Nanobody variants against a Streptococcus acyl carrier protein

The starting design was a 114-residue nanobody (VHH) that could not be placed with confidence anywhere on its target, acyl carrier protein from Streptococcus. All structures and binding outcomes here came from prediction, not measurement.

Target: MTRQAIFEKVVAIAAEYLEEGVVLTEESSVQDGFADSVQLMEFIISLEDAFGIEISDDAVDQFSNLGSVVDYIEANIS

Starting design: QVQLVETGGGLVQPGGSLRLSCTASGFTGRIRLGTWYRQAPGKQRELVAVILTIYGGTNYTDSVRGRFTISRDNTKNMVYLQMNSLKPEDTAVYYCNVNGRKSWGQGTQVTVSS

A model of the two together, with the target as the first chain:
Amino acid sequence: MTRQAIFEKVVAIAAEYLEEGVVLTEESSVQDGFADSVQLMEFIISLEDAFGIEISDDAVDQFSNLGSVVDYIEANIS
Amino acid sequence: QVQLVETGGGLVQPGGSLRLSCTASGFTGRIRLGTWYRQAPGKQRELVAVILTIYGGTNYTDSVRGRFTISRDNTKNMVYLQMNSLKPEDTAVYYCNVNGRKSWGQGTQVTVSS
């Protein structure tokens, strides 16, 4: 998958947890972008399912923005 | 293909205690998100308690805070709900969920009645 394709899929998944009309970019905050930690964890588990990868708790702690999520996925789906 | 089985419900007097158990089978990862919901007759299912592996978090709906305690045991793939100081208003079928999956078990009936 191209990096752009990964980003588009991540955005589609994130949108399930966010208000309509929210515009997501690679700079969008992960730690502050969800209503609560339950939504954040559900987002992470949805990413694991969609890409067939594991995302450790330590990795989740390190995510700053969606770009860092995409970087992680790109490095782990191969 | 996660299968959830809730146990531990029963009939109890007000002020009593019950411990609910949630067994997740067909599950090969660790429990990262555990939740308990309940549904009283004629009402919509409501969130009761949540436990997360990140941020050290538990949280509860206001009506049970201080009385109920959620916990998990990854070695047994189990989530628990300790219910103390039970009230008639806690009467419901209780359902667990693990990792935000859309699968639901049969639930376990809790009845609090004098």

Residues are numbered sequentially along each chain, not by an antibody scheme. Edits always refer to the binder, and each variant was made from, and compared with, the best design so far.

1. Here R32G in CDR1, Y55M in CDR2 and G100L in CDR3 were examined together, at positions with no known contacts. Predicted binding was diminished. The variant had no reliable placement either, and no single edit could be blamed.

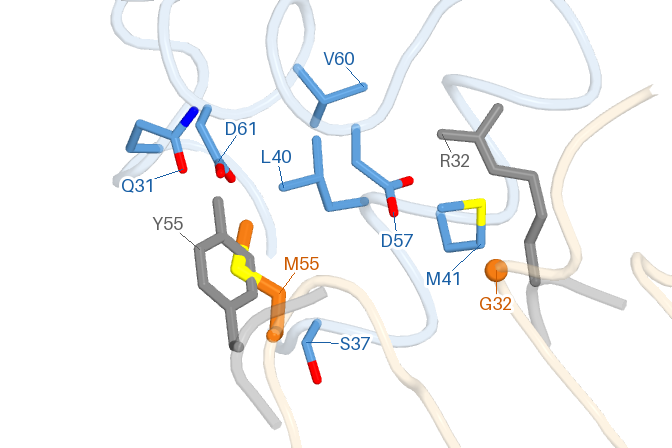
R32G and Y55M with target residues including M41, D57 and V60, showing old side chains in gray, new ones in orange and the target's residues in blue. Only one of the repeated predictions is pictured each time, with dashes for its possible hydrogen bonds; a bond that most other predictions lack is treated as absent in the text.

2. Taken on its own, L52G, which removed a CDR2 side chain with no established partner, appeared to disfavor predicted binding. The binder remained unplaced, so contacts offered no explanation.

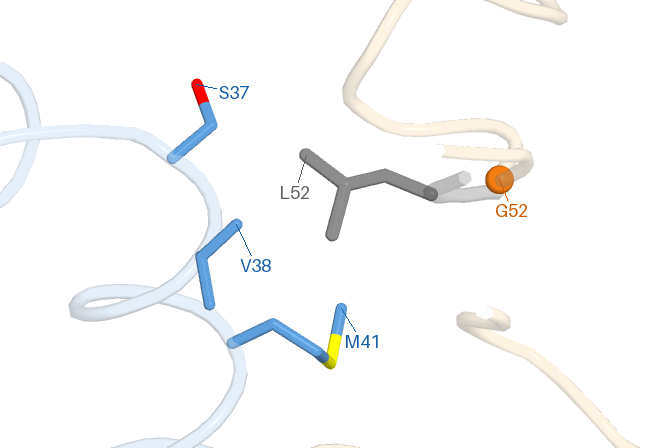
L52G with target S37, V38 and M41.

3. As for G100L alone, again with no known contacts to lose, the binder ended up binding worse in the prediction and still had no settled position. CDR3 may have needed glycine's small size or flexibility.

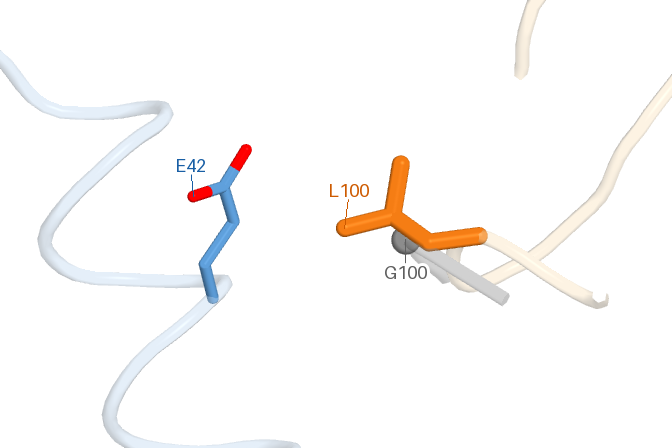
G100L with target E42.

4. G29R and R32K in CDR1 were combined with Y55W in CDR2, all in the unplaced starting design. Predicted affinity turned out higher, and a defined interface emerged. Binder R29 lay against target E48 and G52 and formed a salt bridge with D49. Binder K32 ran along target M41, I45 and E48, formed salt bridges with E48 and D57, and hydrogen-bonded to the backbone of I55. Binder W55 covered target S37, L40, M41 and V60. Positive charges and an aromatic ring plausibly suited this acidic, partly hydrophobic surface, though the credit could not be divided. All three edits were carried forward.

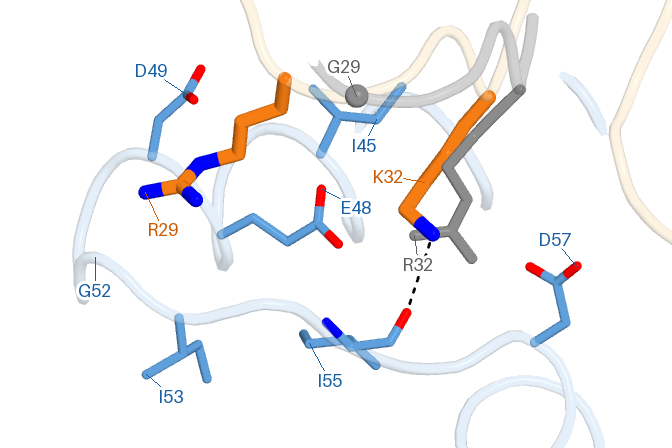
R32K and G29R with target residues including I45, E48, D49, I55 and D57.

5. Next L33R, G100R and R101Y were examined. In CDR1, L33 had rested on target V38 and E42; in CDR3, G100 had grazed target E42 and R101 had formed a salt bridge with target D49. Predicted binding was greatly diminished, and the placement became unreliable. Losing the leucine's packing or the salt bridge could each have contributed.

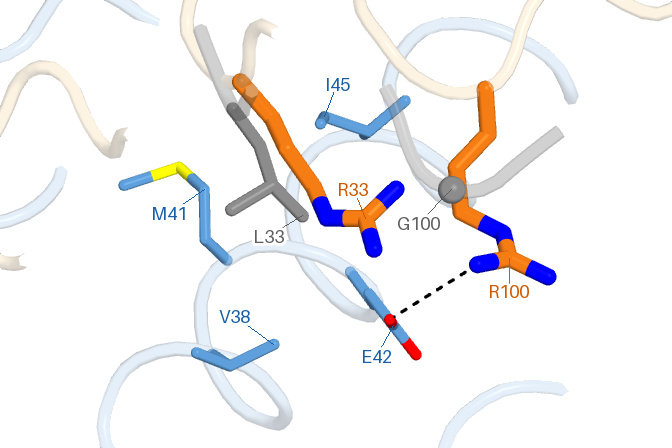
L33R and G100R with target V38, M41, E42 and I45.

6. Taken alone, W55K, which replaced the ring covering target S37, L40, M41 and V60, appeared about neutral for predicted binding. The lysine hydrogen-bonded to target Q31 instead, perhaps offsetting the lost packing. Tryptophan was retained.

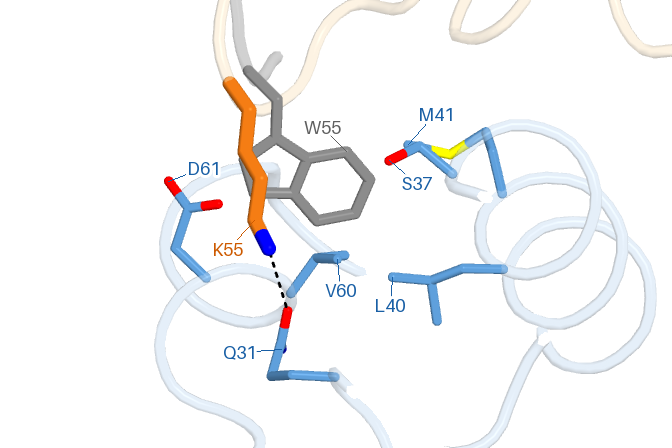
W55K with target Q31, S37, L40, M41, V60 and D61.

7. L33F, I54T and N99R changed a residue in each CDR. Binder L33 had contacted target V38 and E42, binder I54 target M41, D57 and V60, and binder N99 target I45. The variant ended up binding far worse in the prediction, without a dependable placement. Added bulk at 33 or 99, or a smaller, polar side chain at 54, might have spoiled the fit.

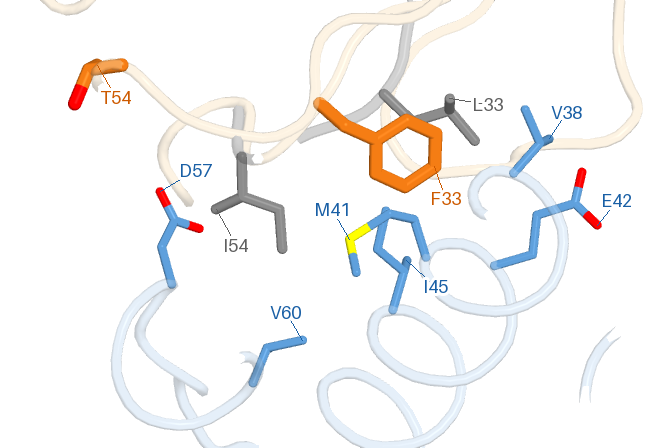
L33F and I54T with target V38, M41, E42, I45, D57 and V60.

8. Following R30Q, at a CDR1 arginine that had only brushed target E54, predicted affinity was essentially unchanged. The glutamine made no lasting contact, suggesting that this side chain contributed little at that stage. Arginine stayed.

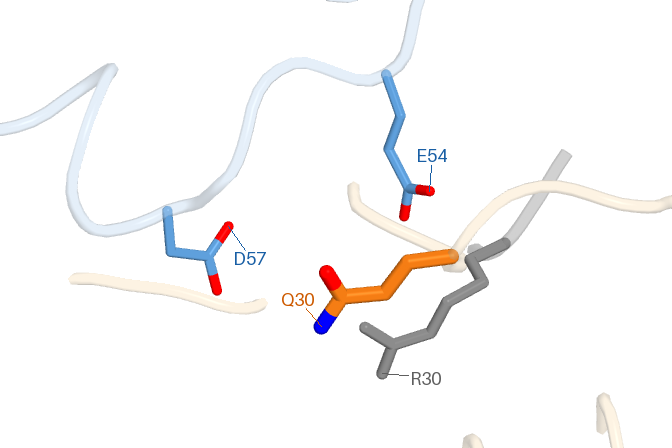
R30Q with target E54 and D57.

9. Here N99L was examined, replacing the CDR3 asparagine that lay against target I45. Predicted binding was enhanced. The leucine made only light contact with target I45 and D49, but CDR1 contacts shifted: binder R29 gained a salt bridge with target E48, binder R30 gained a backbone hydrogen bond to target E54, and binder K32 lost its salt bridge with target D57. The benefit may therefore have been indirect. N99L was carried forward.

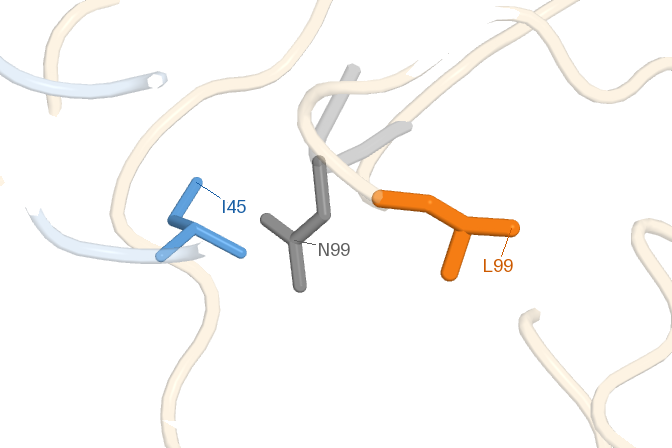
N99L with target I45.

10. On its own, L33P, at the leucine now resting on target V38, M41 and E42, appeared to strongly disfavor predicted binding. The binder could no longer be positioned confidently. Proline probably gave up the leucine's reach across the helix and may also have distorted the backbone.

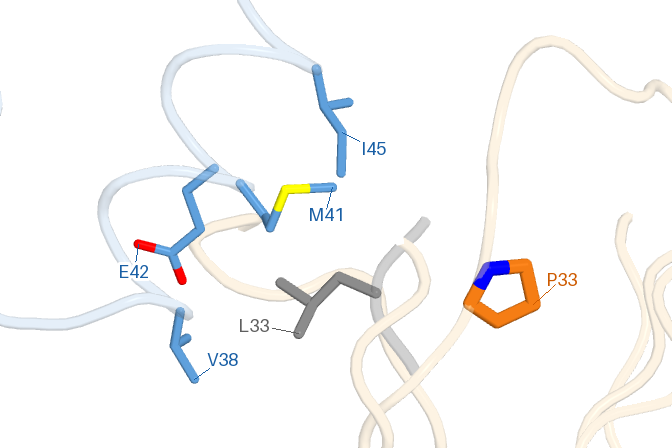
L33P, laid onto the earlier design's pose, with target V38, M41, E42 and I45.

11. As for V50S, at a CDR2 valine that just reached target V38, the binder was predicted to bind about as well as before. Serine kept the same marginal contact, so hydrophobicity seemed to matter little there. Valine stayed.

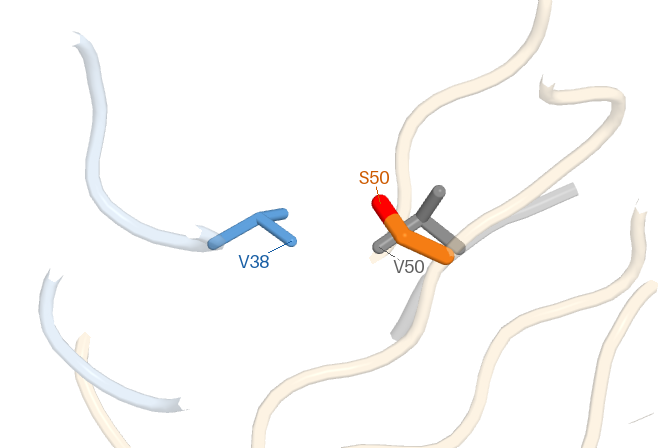
V50S with target V38.

12. L33G, V50I and L99D came together. Binder L33 had sat on target V38, M41 and E42, while binder V50 had skimmed target V38 and binder L99 target I45 and D49. Predicted affinity turned out far lower, with no trustworthy placement. Removing the side chain at 33 and bringing a negative charge near target D49 were both plausible causes.

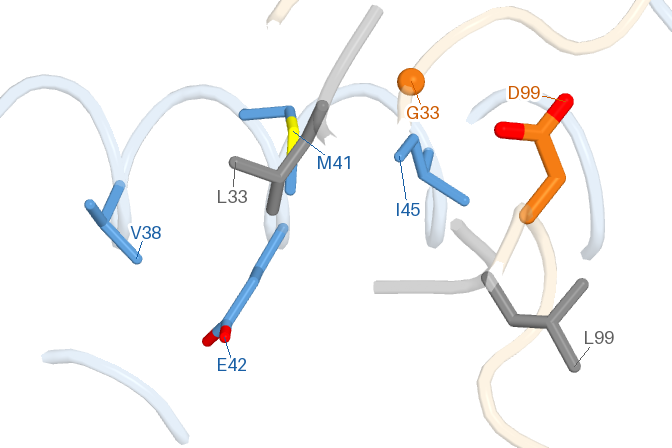
L33G and L99D with target V38, M41, E42 and I45.

13. Here K32Y was examined. The lysine had lain along target M41, I44, I45 and E48, with a salt bridge to E48 and a hydrogen bond to the backbone of I55. Predicted binding was sharply diminished, and the placement became uncertain. A rigid, neutral ring presumably could not replace a flexible hydrocarbon chain with a charged tip.

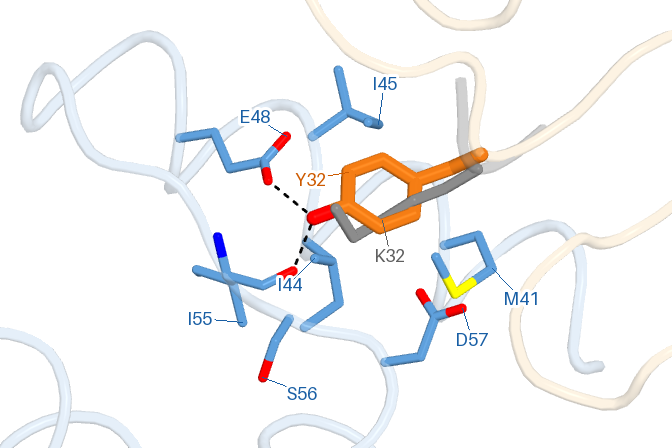
K32Y with target residues including M41, I44, I45, E48 and I55.

14. R29K, V50K and L99G were applied together. Binder R29 had contacted target E54 and formed salt bridges with E48 and D49; binder V50 and L99 had made only their light contacts with target V38, and I45 and D49, respectively. The combination appeared to strongly disfavor predicted binding and left no reliable interface from which to judge the individual edits.

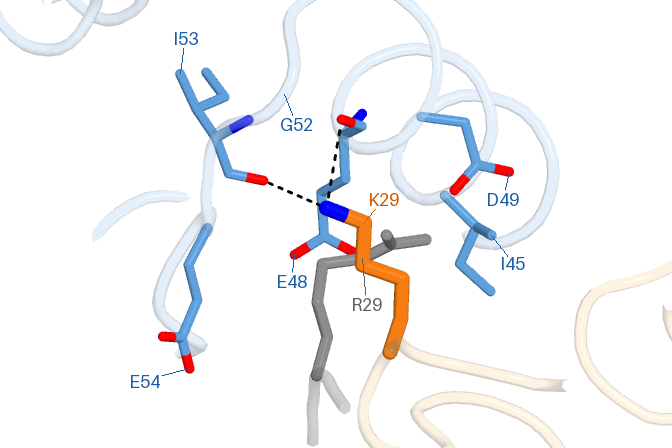
R29K with target residues including E48, D49 and E54.

15. As for G100K, at a glycine that lightly contacted target Y17, E42 and I45, the binder ended up binding worse in the prediction. The lysine lay against target E42, and binder R101 gained packing, a salt bridge and a backbone hydrogen bond there too, while binder K32 lost its packing against target I45. The new contacts did not account for the decline, but as with G100L, the loop may have been better served by glycine.

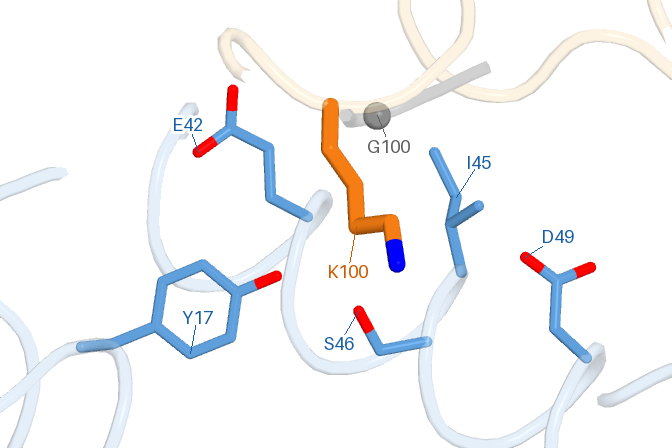
G100K with target Y17, E42, I45, S46 and D49.

16. Following L99F, at the leucine skimming target I45 and D49, predicted affinity turned out lower. Phenylalanine reached only target I45, and lightly. Since it was hydrophobic too, leucine's advantage probably lay in size or shape.

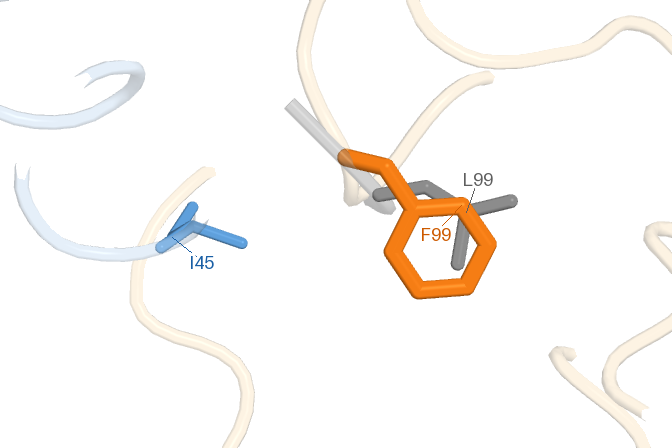
L99F with target I45.

17. Here R29K was examined alone, replacing the arginine that lay against target E48 and E54 and formed salt bridges with E48 and D49. Predicted binding was diminished. Lysine kept the salt bridge to target D49, still lay against E48 and hydrogen-bonded to its backbone, but lost the E48 salt bridge and the E54 contact. Arginine's broader guanidinium group probably spanned the neighboring carboxylates better.

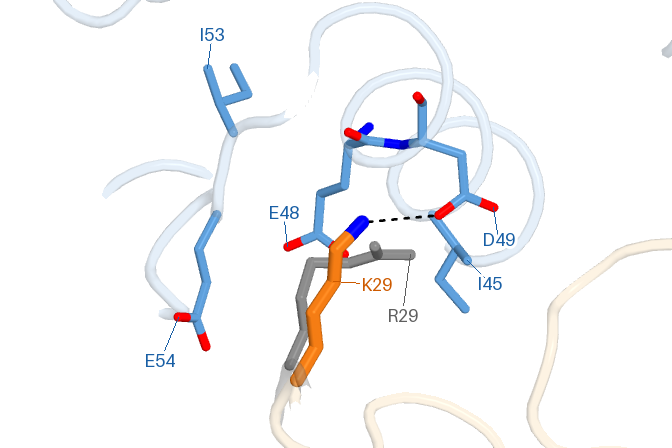
R29K with target I45, E48, D49, I53 and E54.

18. Taken on its own, T53S, at a CDR2 threonine with no persistent target contact, appeared to favor predicted binding. The serine hydrogen-bonded to target D57, perhaps because losing the methyl group let the hydroxyl turn toward the carboxylate. The edit was kept.

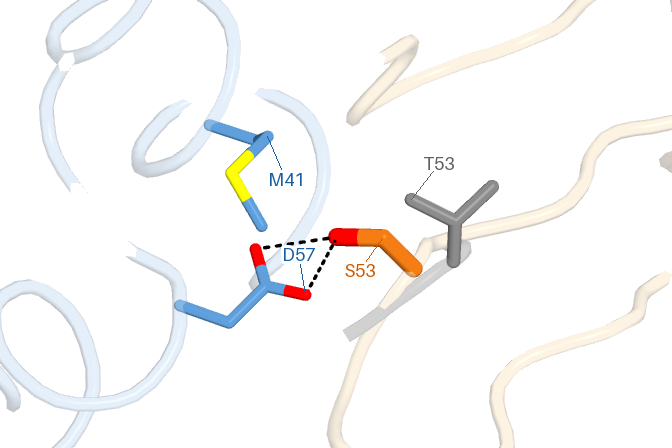
T53S with target M41 and D57.

Variant 18 was the best design overall, carrying G29R, R32K, T53S, Y55W and N99L. It was predicted to bind far better than the start, with a confidently modelled interface.

Final design: QVQLVETGGGLVQPGGSLRLSCTASGFTRRIKLGTWYRQAPGKQRELVAVILSIWGGTNYTDSVRGRFTISRDNTKNMVYLQMNSLKPEDTAVYYCNVLGRKSWGQGTQVTVSS

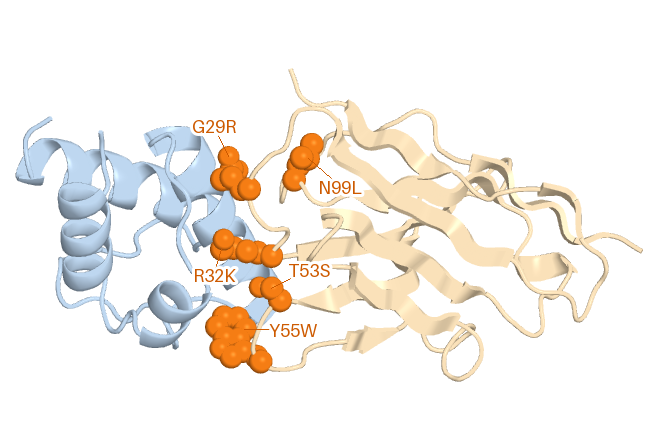
The whole final complex, with the target in pale blue, the binder in pale orange and side chains that differ from the start as orange spheres.

The predictions favored a binder that covered the target's hydrophobic helical surface, from V38 through M41 to I45 and across to V60, and met the surrounding acidic residues with well-placed positive charges and hydrogen bonds. CDR1 held the clearest preferences: arginine at 29 for target E48 and D49, lysine at 32 to lie along the helix and reach target E48 and the I55 backbone, and leucine at 33 over target V38, E42 and I45. Binder R30 ended up contacting the target's E54 and D57, although it had been replaceable earlier.

In CDR2, the predictions favored serine at 53 for target D57, flanked by hydrophobic L52 and I54 against target M41, though I54 was never changed alone. Binder W55 added packing and a hydrogen bond to target D61, but lysine had done about as well there, as had serine at 50. In CDR3, they favored leucine at 99 and glycine at 100, with R101, also never changed alone, paired with target D49.

The edits to avoid, by these predictions, were above all tyrosine at 32 and proline at 33, followed by lysine at 29, glycine at 52, phenylalanine at 99 and larger side chains at 100. Every variant that gave up L33 fared far worse, and extra positive charge was not in itself enough to improve predicted binding to this acidic target.